How can a small protein grip a surface that is both greasy and charged? Our target, a phage tail assembly protein from Hyphomicrobiales, posed that problem: hydrophobic side chains on its helices and loops lay beside glutamates and lysine. A partner had to cover the former without stranding the latter.

The target: MTAITLKRPVEFEGRTYSTLDIEEPTVGGIEAYEKAQASGATETAALVAMLVVETGWPEGALRKVRSSDFKVIAGALFPLAEPAGDTGA

The starting minibinder, which met it through helices 3 and 4: DKIVKELEEQLDIIFEEALKKTDNPEEIADEVFDKFEKMLKDDKKFSKLAKKYKKAAKEVLKNSDADYDLKLRYLKFMLRNFIFQVKLAQ

Predicted complex (target, then binder):
Amino acid sequence: MTAITLKRPVEFEGRTYSTLDIEEPTVGGIEAYEKAQASGATETAALVAMLVVETGWPEGALRKVRSSDFKVIAGALFPLAEPAGDTGA
Amino acid sequence: DKIVKELEEQLDIIFEEALKKTDNPEEIADEVFDKFEKMLKDDKKFSKLAKKYKKAAKEVLKNSDADYDLKLRYLKFMLRNFIFQVKLAQ
């Protein structure tokens, strides 16, 4: 389980979304990802579809997440010894 | 740069080759991530990341009660997730 606090919280439909817990992917999450891919979706769109299942966040909120925060969220879907957010400048 | 495109093009080829060698999902993970690591030899940050993904994938596959087909789907998802992380870091 990885708890993530967004650097830039998201406002969507009157609610603020700032923290989420990422756990081991479920069968339902993997299926949502695969279904999106089969429909020709981008990798980002497939991950959003999966994250709706895994986090319960509305799709619209996930689509407002800044790319740097999204990178951390996507990396946490497979927990590593270190977060995947450490990149070169 | 173009390393992401090369990783994407090689994923299915390398995965199919590993399937011909073994039925063990952990060994498939070893094979594919070792080749990704070689392709990334000029960028130690990403080759180290490939090693971390390999370890994580093997632990998931070892500890999972999922059937063989689902384990392969998890592994393929991790491979794609790795490539996505490389893409975002460029």
């Amino acid at each position: 389980m990885t708890a993530i606090t967004l650097k830039r919280p998201v406002e969507f439909e009157g609610r603020t979304y700032s923290t989420l817990d990422i756990e081991e992917p479920t069968v339902g999450g993997i299926e949502a990802y695969e279904k999106a891919q089969a429909s020709g979706a981008t990798e980002t769109a497939a991950l959003v579809a999966m994250l709706v299942v895994e986090t319960g966040w509305p799709e619209g909120a996930l689509r407002k997440v800044r790319s740097s925060d999204f990178k951390v969220i996507a990396g946490a879907l497979f927990p590593l010894a270190e977060p995947a957010g450490d990149t070169g400048a | 740069d173009k390393i992401v495109k090369e990783l994407e093009e090689q994923l299915d080829i390398i995965f199919e080759e590993a399937l011909k060698k073994t039925d063990n999902p952990e060994e498939i993970a070893d094979e594919v991530f070792d080749k990704f690591e070689k392709m990334l030899k000029d960028d130690k940050k990403f080759s180290k990341l490939a090693k971390k993904y390999k370890k994580a994938a093997k632990e998931v596959l070892k500890n999972s009660d999922a059937d063989y087909d689902l384990k392969l789907r998890y592994l393929k998802f991790m491979l794609r997730n790795f490539i996505f992380q490389v893409k975002l870091a460029q």

All structures and outcomes were computed, not measured, with each change judged from the predicted interface. Each mutant was built on the best so far, the working design, and compared with it.

## Mutant 1: F77W

The binder's F77 lay against target I30, Y33, L47, M50 and L77. With F77W, the binder ended up binding worse in the prediction. Tryptophan reached target P25 and F78 but let go of L47. That trade may have been unfavorable here, though the contacts alone did not explain the loss.

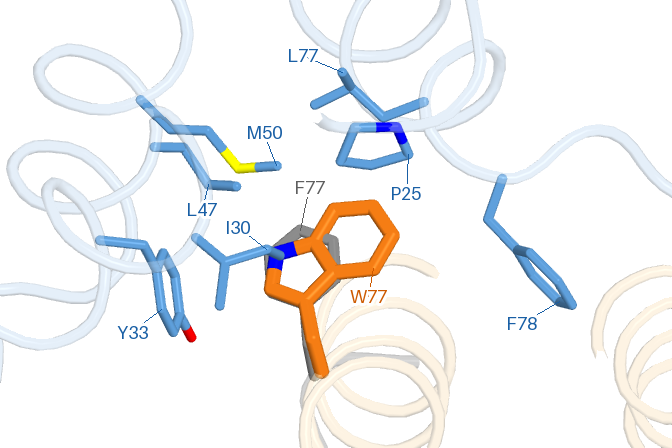
F77W near target I30, Y33, L47 and F78, with the old side chain gray, the new one orange and target residues blue. Only one of the repeated predictions is pictured each time, with dashes for its possible hydrogen bonds; only those that persist from model to model count as bonds in the text.

## Mutant 2: E59R+L70F+R80N

Binder E59, on helix 3, had no lasting contact; on helix 4, L70 touched target V27, and R80 touched Y33. E59R+L70F+R80N was expected to improve binding and became the working design.

R59 hydrogen-bonded to the target's L80 backbone and met E82, the new phenylalanine covered V27 and I30, and N80 only grazed the target. Binder A56 gained target L80, while Y74 lost I30. Placing positive charge near a glutamate and widening the hydrophobic cover could both have helped.

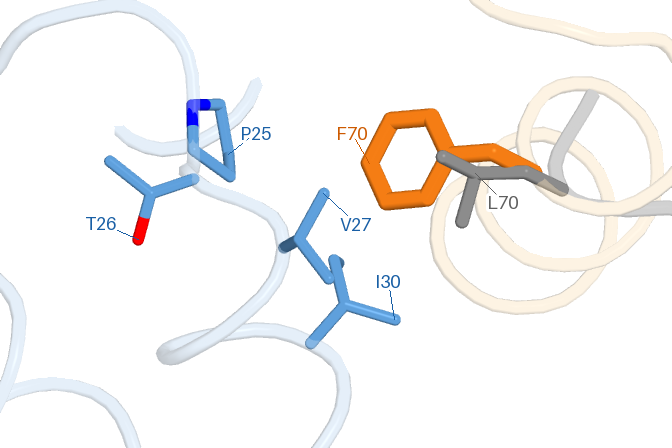
L70F beside target V27 and I30.

## Mutant 3: F77N

F77N replaced the binder ring lying among target I30, Y33, L47, M50 and L77. The prediction classed it as strongly affinity-reducing. No reliable complex emerged, probably because a small amide could neither fill that hydrophobic pocket nor find partners to replace water.

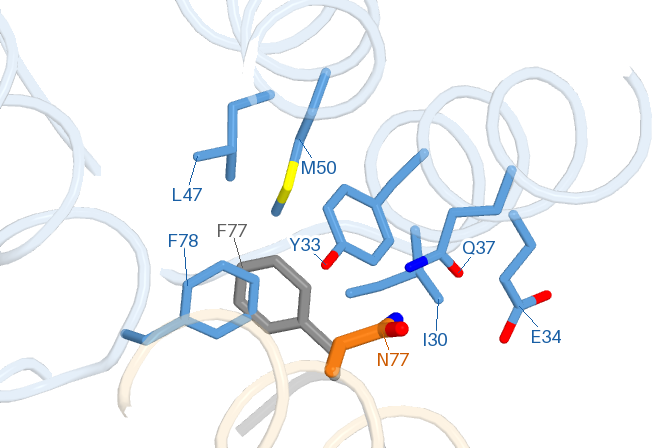
F77N amid target I30, Y33, L47 and M50.

## Mutant 4: N80T+F84S+L88Y

Along binder helix 4, N80 brushed target Y33, Q37 and E43; F84 rested on E43, L47, F70 and A74; and L88 met K71. N80T+F84S+L88Y made the modelled binding far worse, leaving no dependable placement. Losing the broad F84 ring was a plausible cause, though not one tested alone.

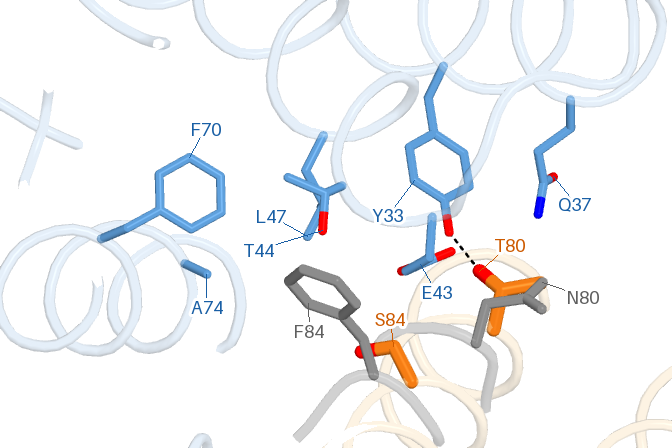
F84S and N80T facing target Y33, E43, L47 and F70.

## Mutant 5: R73I

Binder R73 formed a salt bridge with target E34. In predicted binding, R73I was a large step backward, and the binder's position became uncertain. Isoleucine, short and uncharged, could not pair with the glutamate, which suggested that this charge pair helped anchor helix 4.

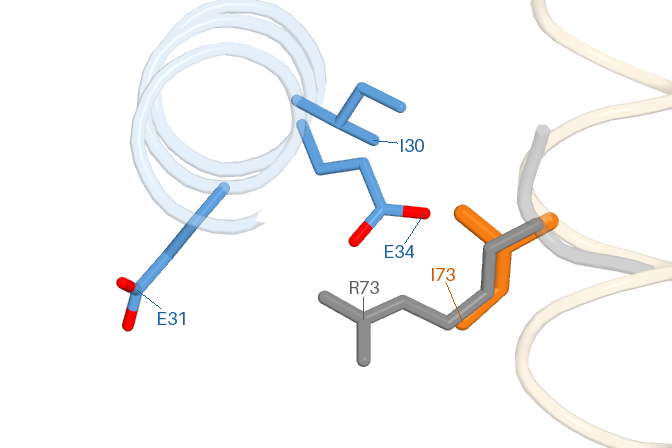
R73I opposite target E31 and E34.

## Mutant 6: N80L+F84L+A89Q

Binder N80 skimmed target Y33, F84 covered the patch around L47, and A89 hardly reached K71. As for N80L+F84L+A89Q, predicted binding ended up weaker.

Binder L80 met target Y33, and Q89 met K71 and A84, but L84 kept only L47, and R59 slipped off E82. The additions apparently did not repay the lost aromatic coverage.

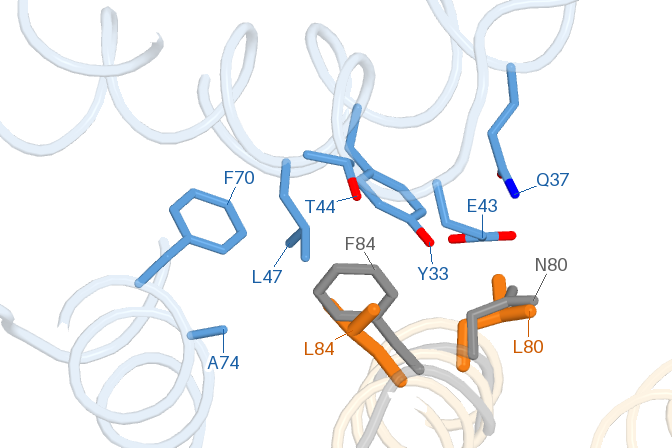
F84L and N80L near target Y33, L47 and F70.

## Mutant 7: R59K+Y74F+N80S+F84M

Binder R59 engaged target L80 and E82, Y74 lay on E24 and P25, N80 grazed Y33, and F84 covered the L47 patch. R59K+Y74F+N80S+F84M was expected to weaken binding sharply, and it gave no credible complex. Individually mild substitutions may have added up, removing a guanidinium, a hydroxyl and a ring at once.

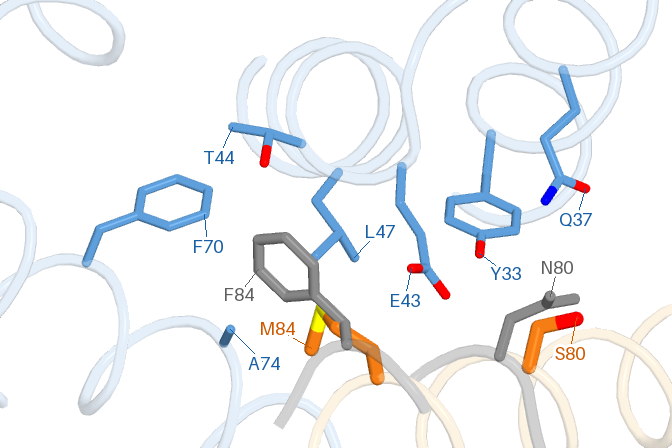
F84M and N80S by target Y33, E43, L47 and F70.

## Mutant 8: A56L+A57I+Y74V+F84N

On binder helix 3, A56 touched target F78 and L80, and A57 touched F78. Y74 lay on E24 and P25, and F84 on the L47 patch. A56L+A57I+Y74V+F84N fell among the strongly affinity-reducing predictions, with no settled arrangement. Larger side chains may have crowded the target loop, but the loss of both aromatics could equally have been responsible.

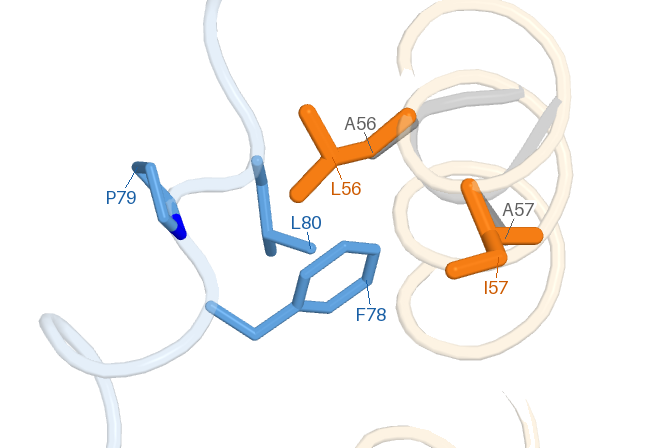
A56L and A57I, overlaid on the earlier design's pose, beside target F78, P79 and L80.

## Mutant 9: K52A+R59G+N81T

Binder K52 leaned on target L80, R59 held L80 and E82, and N81 hydrogen-bonded to the A74 backbone. K52A+R59G+N81T made the binder a worse partner in the prediction.

A52 scarcely reached the target, G59 lost hold, and T81 touched target F78 in place of the hydrogen bond. Shorter side chains probably gave up too much reach, and glycine may have loosened helix 3.

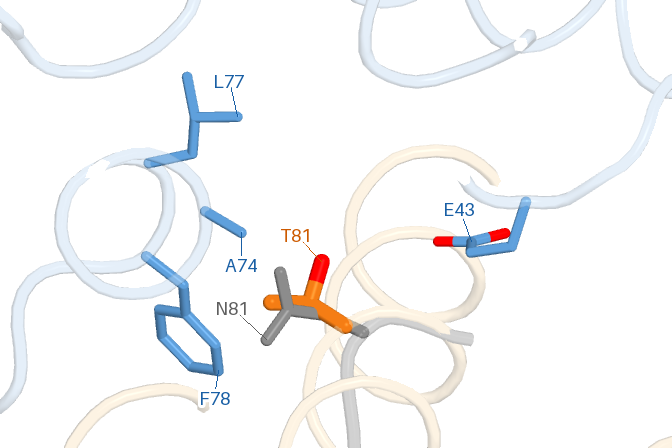
N81T near target A74, L77 and F78.

## Mutant 10: K45E+F77L+N81H+Q85M

Binder K45 had no persistent contact, F77 occupied the pocket, and N81 and Q85 bonded to the backbone of target A74 and K71, respectively. For computed binding, K45E+F77L+N81H+Q85M was a step back.

E45 stayed free. H81 kept the hydrogen bond and added packing, and M85 lay on target K71 and G75. Leucine, however, lost target L47 and L77 while gaining F78, and helix 3 shed contacts with F78 and E82. Those losses may have masked any benefit.

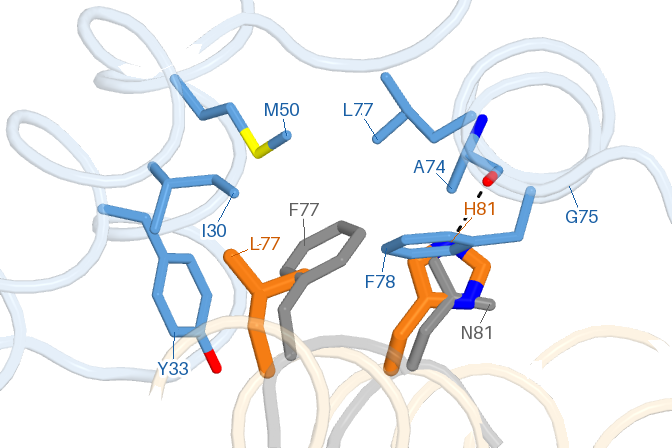
F77L and N81H among target I30, Y33, M50, A74 and F78.

## Mutant 11: Y53K+A57Q+L88N

Binder Y53 covered target F78 and L80, A57 touched F78, and L88 met K71. With Y53K+A57Q+L88N, modelled binding ended up far worse, and no trustworthy structure resulted. Each substitution put a polar group where there had been packing, likely a poor match for the greasy F78 and L80.

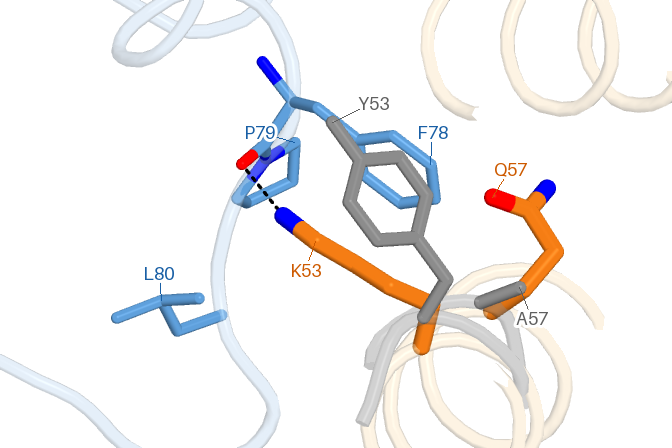
Y53K and A57Q against target F78, P79 and L80.

## Mutant 12: K51R+K52R+F77W+Q85M

Binder K51 had no regular partner, K52 touched target L80, F77 sat in the pocket, and Q85 bonded to the K71 backbone. K51R+K52R+F77W+Q85M was expected to improve binding, and we carried it forward.

R51 remained free, R52 stayed on target L80, W77 again exchanged L47 for P25 and F78, and M85 spread over K71, A74 and G75. Tryptophan alone had fared worse in the starting design, so either its surroundings now suited it or its companions supplied the gain.

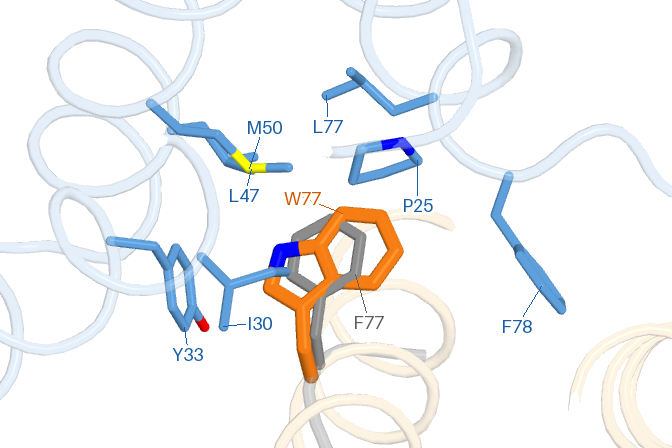
F77W among target P25, I30, Y33, M50 and F78.

## Mutant 13: Y53Q+K55R+L88Q

Binder Y53 lay on target F78 and L80, K55 had no stable contact, and L88 touched K71. Y53Q+K55R+L88Q was classed as greatly reducing predicted affinity, and the complex could not be placed with confidence. As in mutant 11, positions 53 and 88 had turned polar together, suggesting that at least one needed its hydrophobic surface.

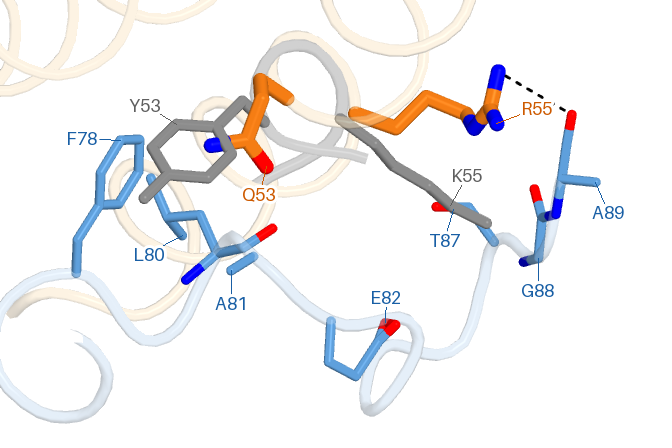
Y53Q and K55R near target F78, L80 and E82.

## Mutant 14: K55N

Binder K55, on helix 3, held nothing on the target consistently. K55N made no appreciable difference to computed binding, so the working design stood. Asparagine found no partner either, as one would expect of a position outside the interface.

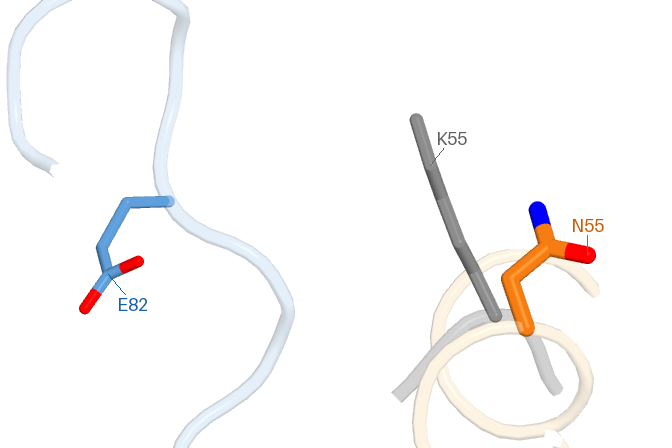
K55N with target E82.

## Mutant 15: Y53M+M85L+L88V

Binder Y53 covered target F78 and L80, M85 spanned K71, A74 and G75, and L88 met K71. In predicted binding, Y53M+M85L+L88V was a major step backward.

M53 and V88 kept the same partners, while L85 only skimmed its own. Since all three were hydrophobic, shape probably mattered, with position 85 the most visible suspect.

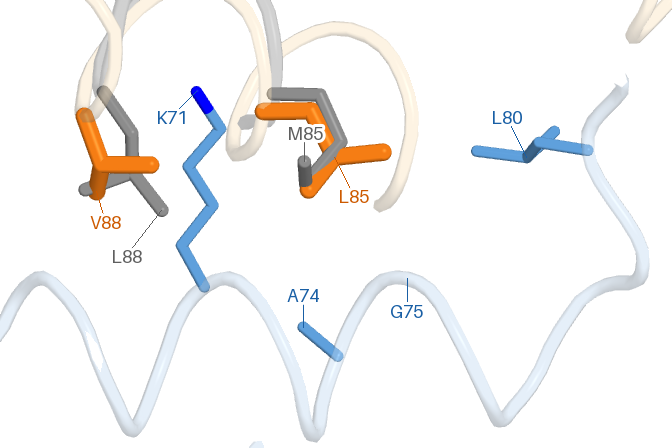
M85L and L88V along target K71, A74 and G75.

## Mutant 16: N81H

Binder N81 hydrogen-bonded to the backbone of target A74. With N81H, the binder ended up binding better in the prediction, and this became the working design.

Histidine kept that bond with no clear new contact, so the gain was not directly explained. Its ring may have filled the space better, an advantage that mutant 10's other substitutions could have hidden.

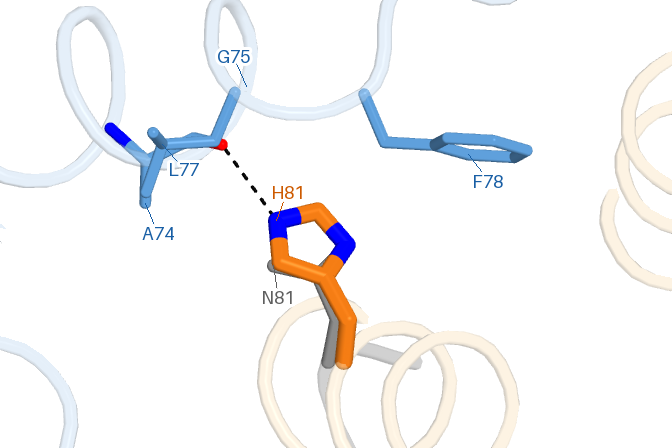
N81H beside target A74, G75, L77 and F78.

## Mutant 17: M85L

Binder M85 now rested on target A74 and G75. M85L was expected to weaken binding greatly. Leucine kept A74 but lost G75, and contacts gained by binder R59, V60 and H81 did not compensate. Flexible, unbranched methionine probably lay closer against this shallow stretch of helix, consistent with mutant 15.

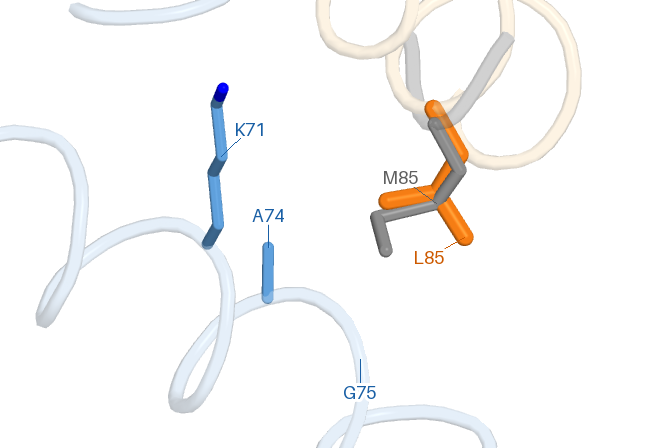
M85L over target K71, A74 and G75.

## Mutant 18: W77L

Binder W77 spanned target P25, I30, Y33, M50, L77 and F78. The prediction classed W77L as strongly affinity-reducing. Leucine retained only I30, Y33 and M50, so it was probably too small for the pocket, as mutant 10 had hinted.

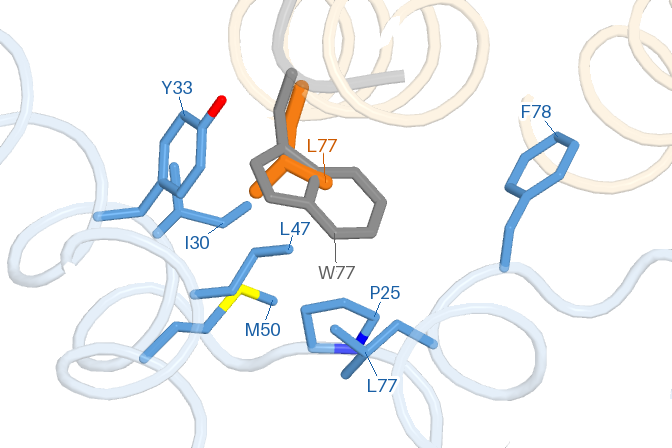
W77L amid target P25, I30, Y33, M50, L77 and F78.

## What the target asked for

The best design was mutant 16, carrying K51R+K52R+E59R+L70F+F77W+R80N+N81H+Q85M. It was predicted to bind far better than the start, with a confidently modelled interface.

Its sequence: DKIVKELEEQLDIIFEEALKKTDNPEEIADEVFDKFEKMLKDDKKFSKLARRYKKAAKRVLKNSDADYDFKLRYLKWMLNHFIFMVKLAQ

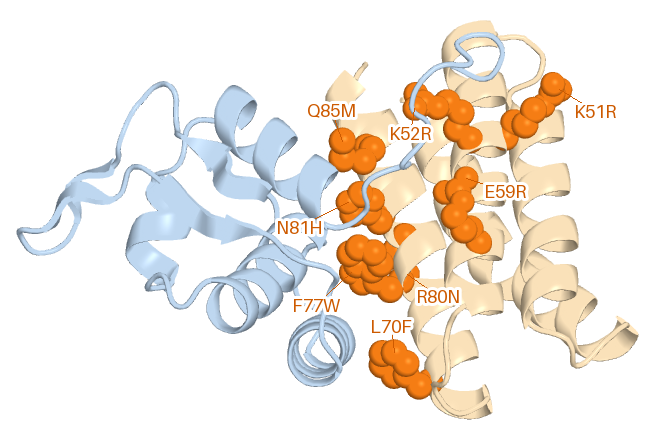
The final complex, with the target pale blue, the binder pale orange and the substituted side chains as orange spheres.

The predictions favored a binder whose helix 4 carried a large aromatic at 77 for the pocket around target I30, Y33 and M50, and arginine at 73 for target E31 and E34. They also favored histidine at 81, bonded to the target's A74 backbone, and methionine at 85, lying over A74 and G75.

Less certainly, because these positions changed only in groups, they favored binder F70 and Y74 near target I30, F84 on L47, L88 on K71, and R52, Y53 and A56 against the loop bearing F78 and L80. Binder position 55 tolerated a polar swap. The choices to avoid were smaller or polar residues at 77, isoleucine at 73, leucine at 85 and, probably, stripping the rings from 53 and 84.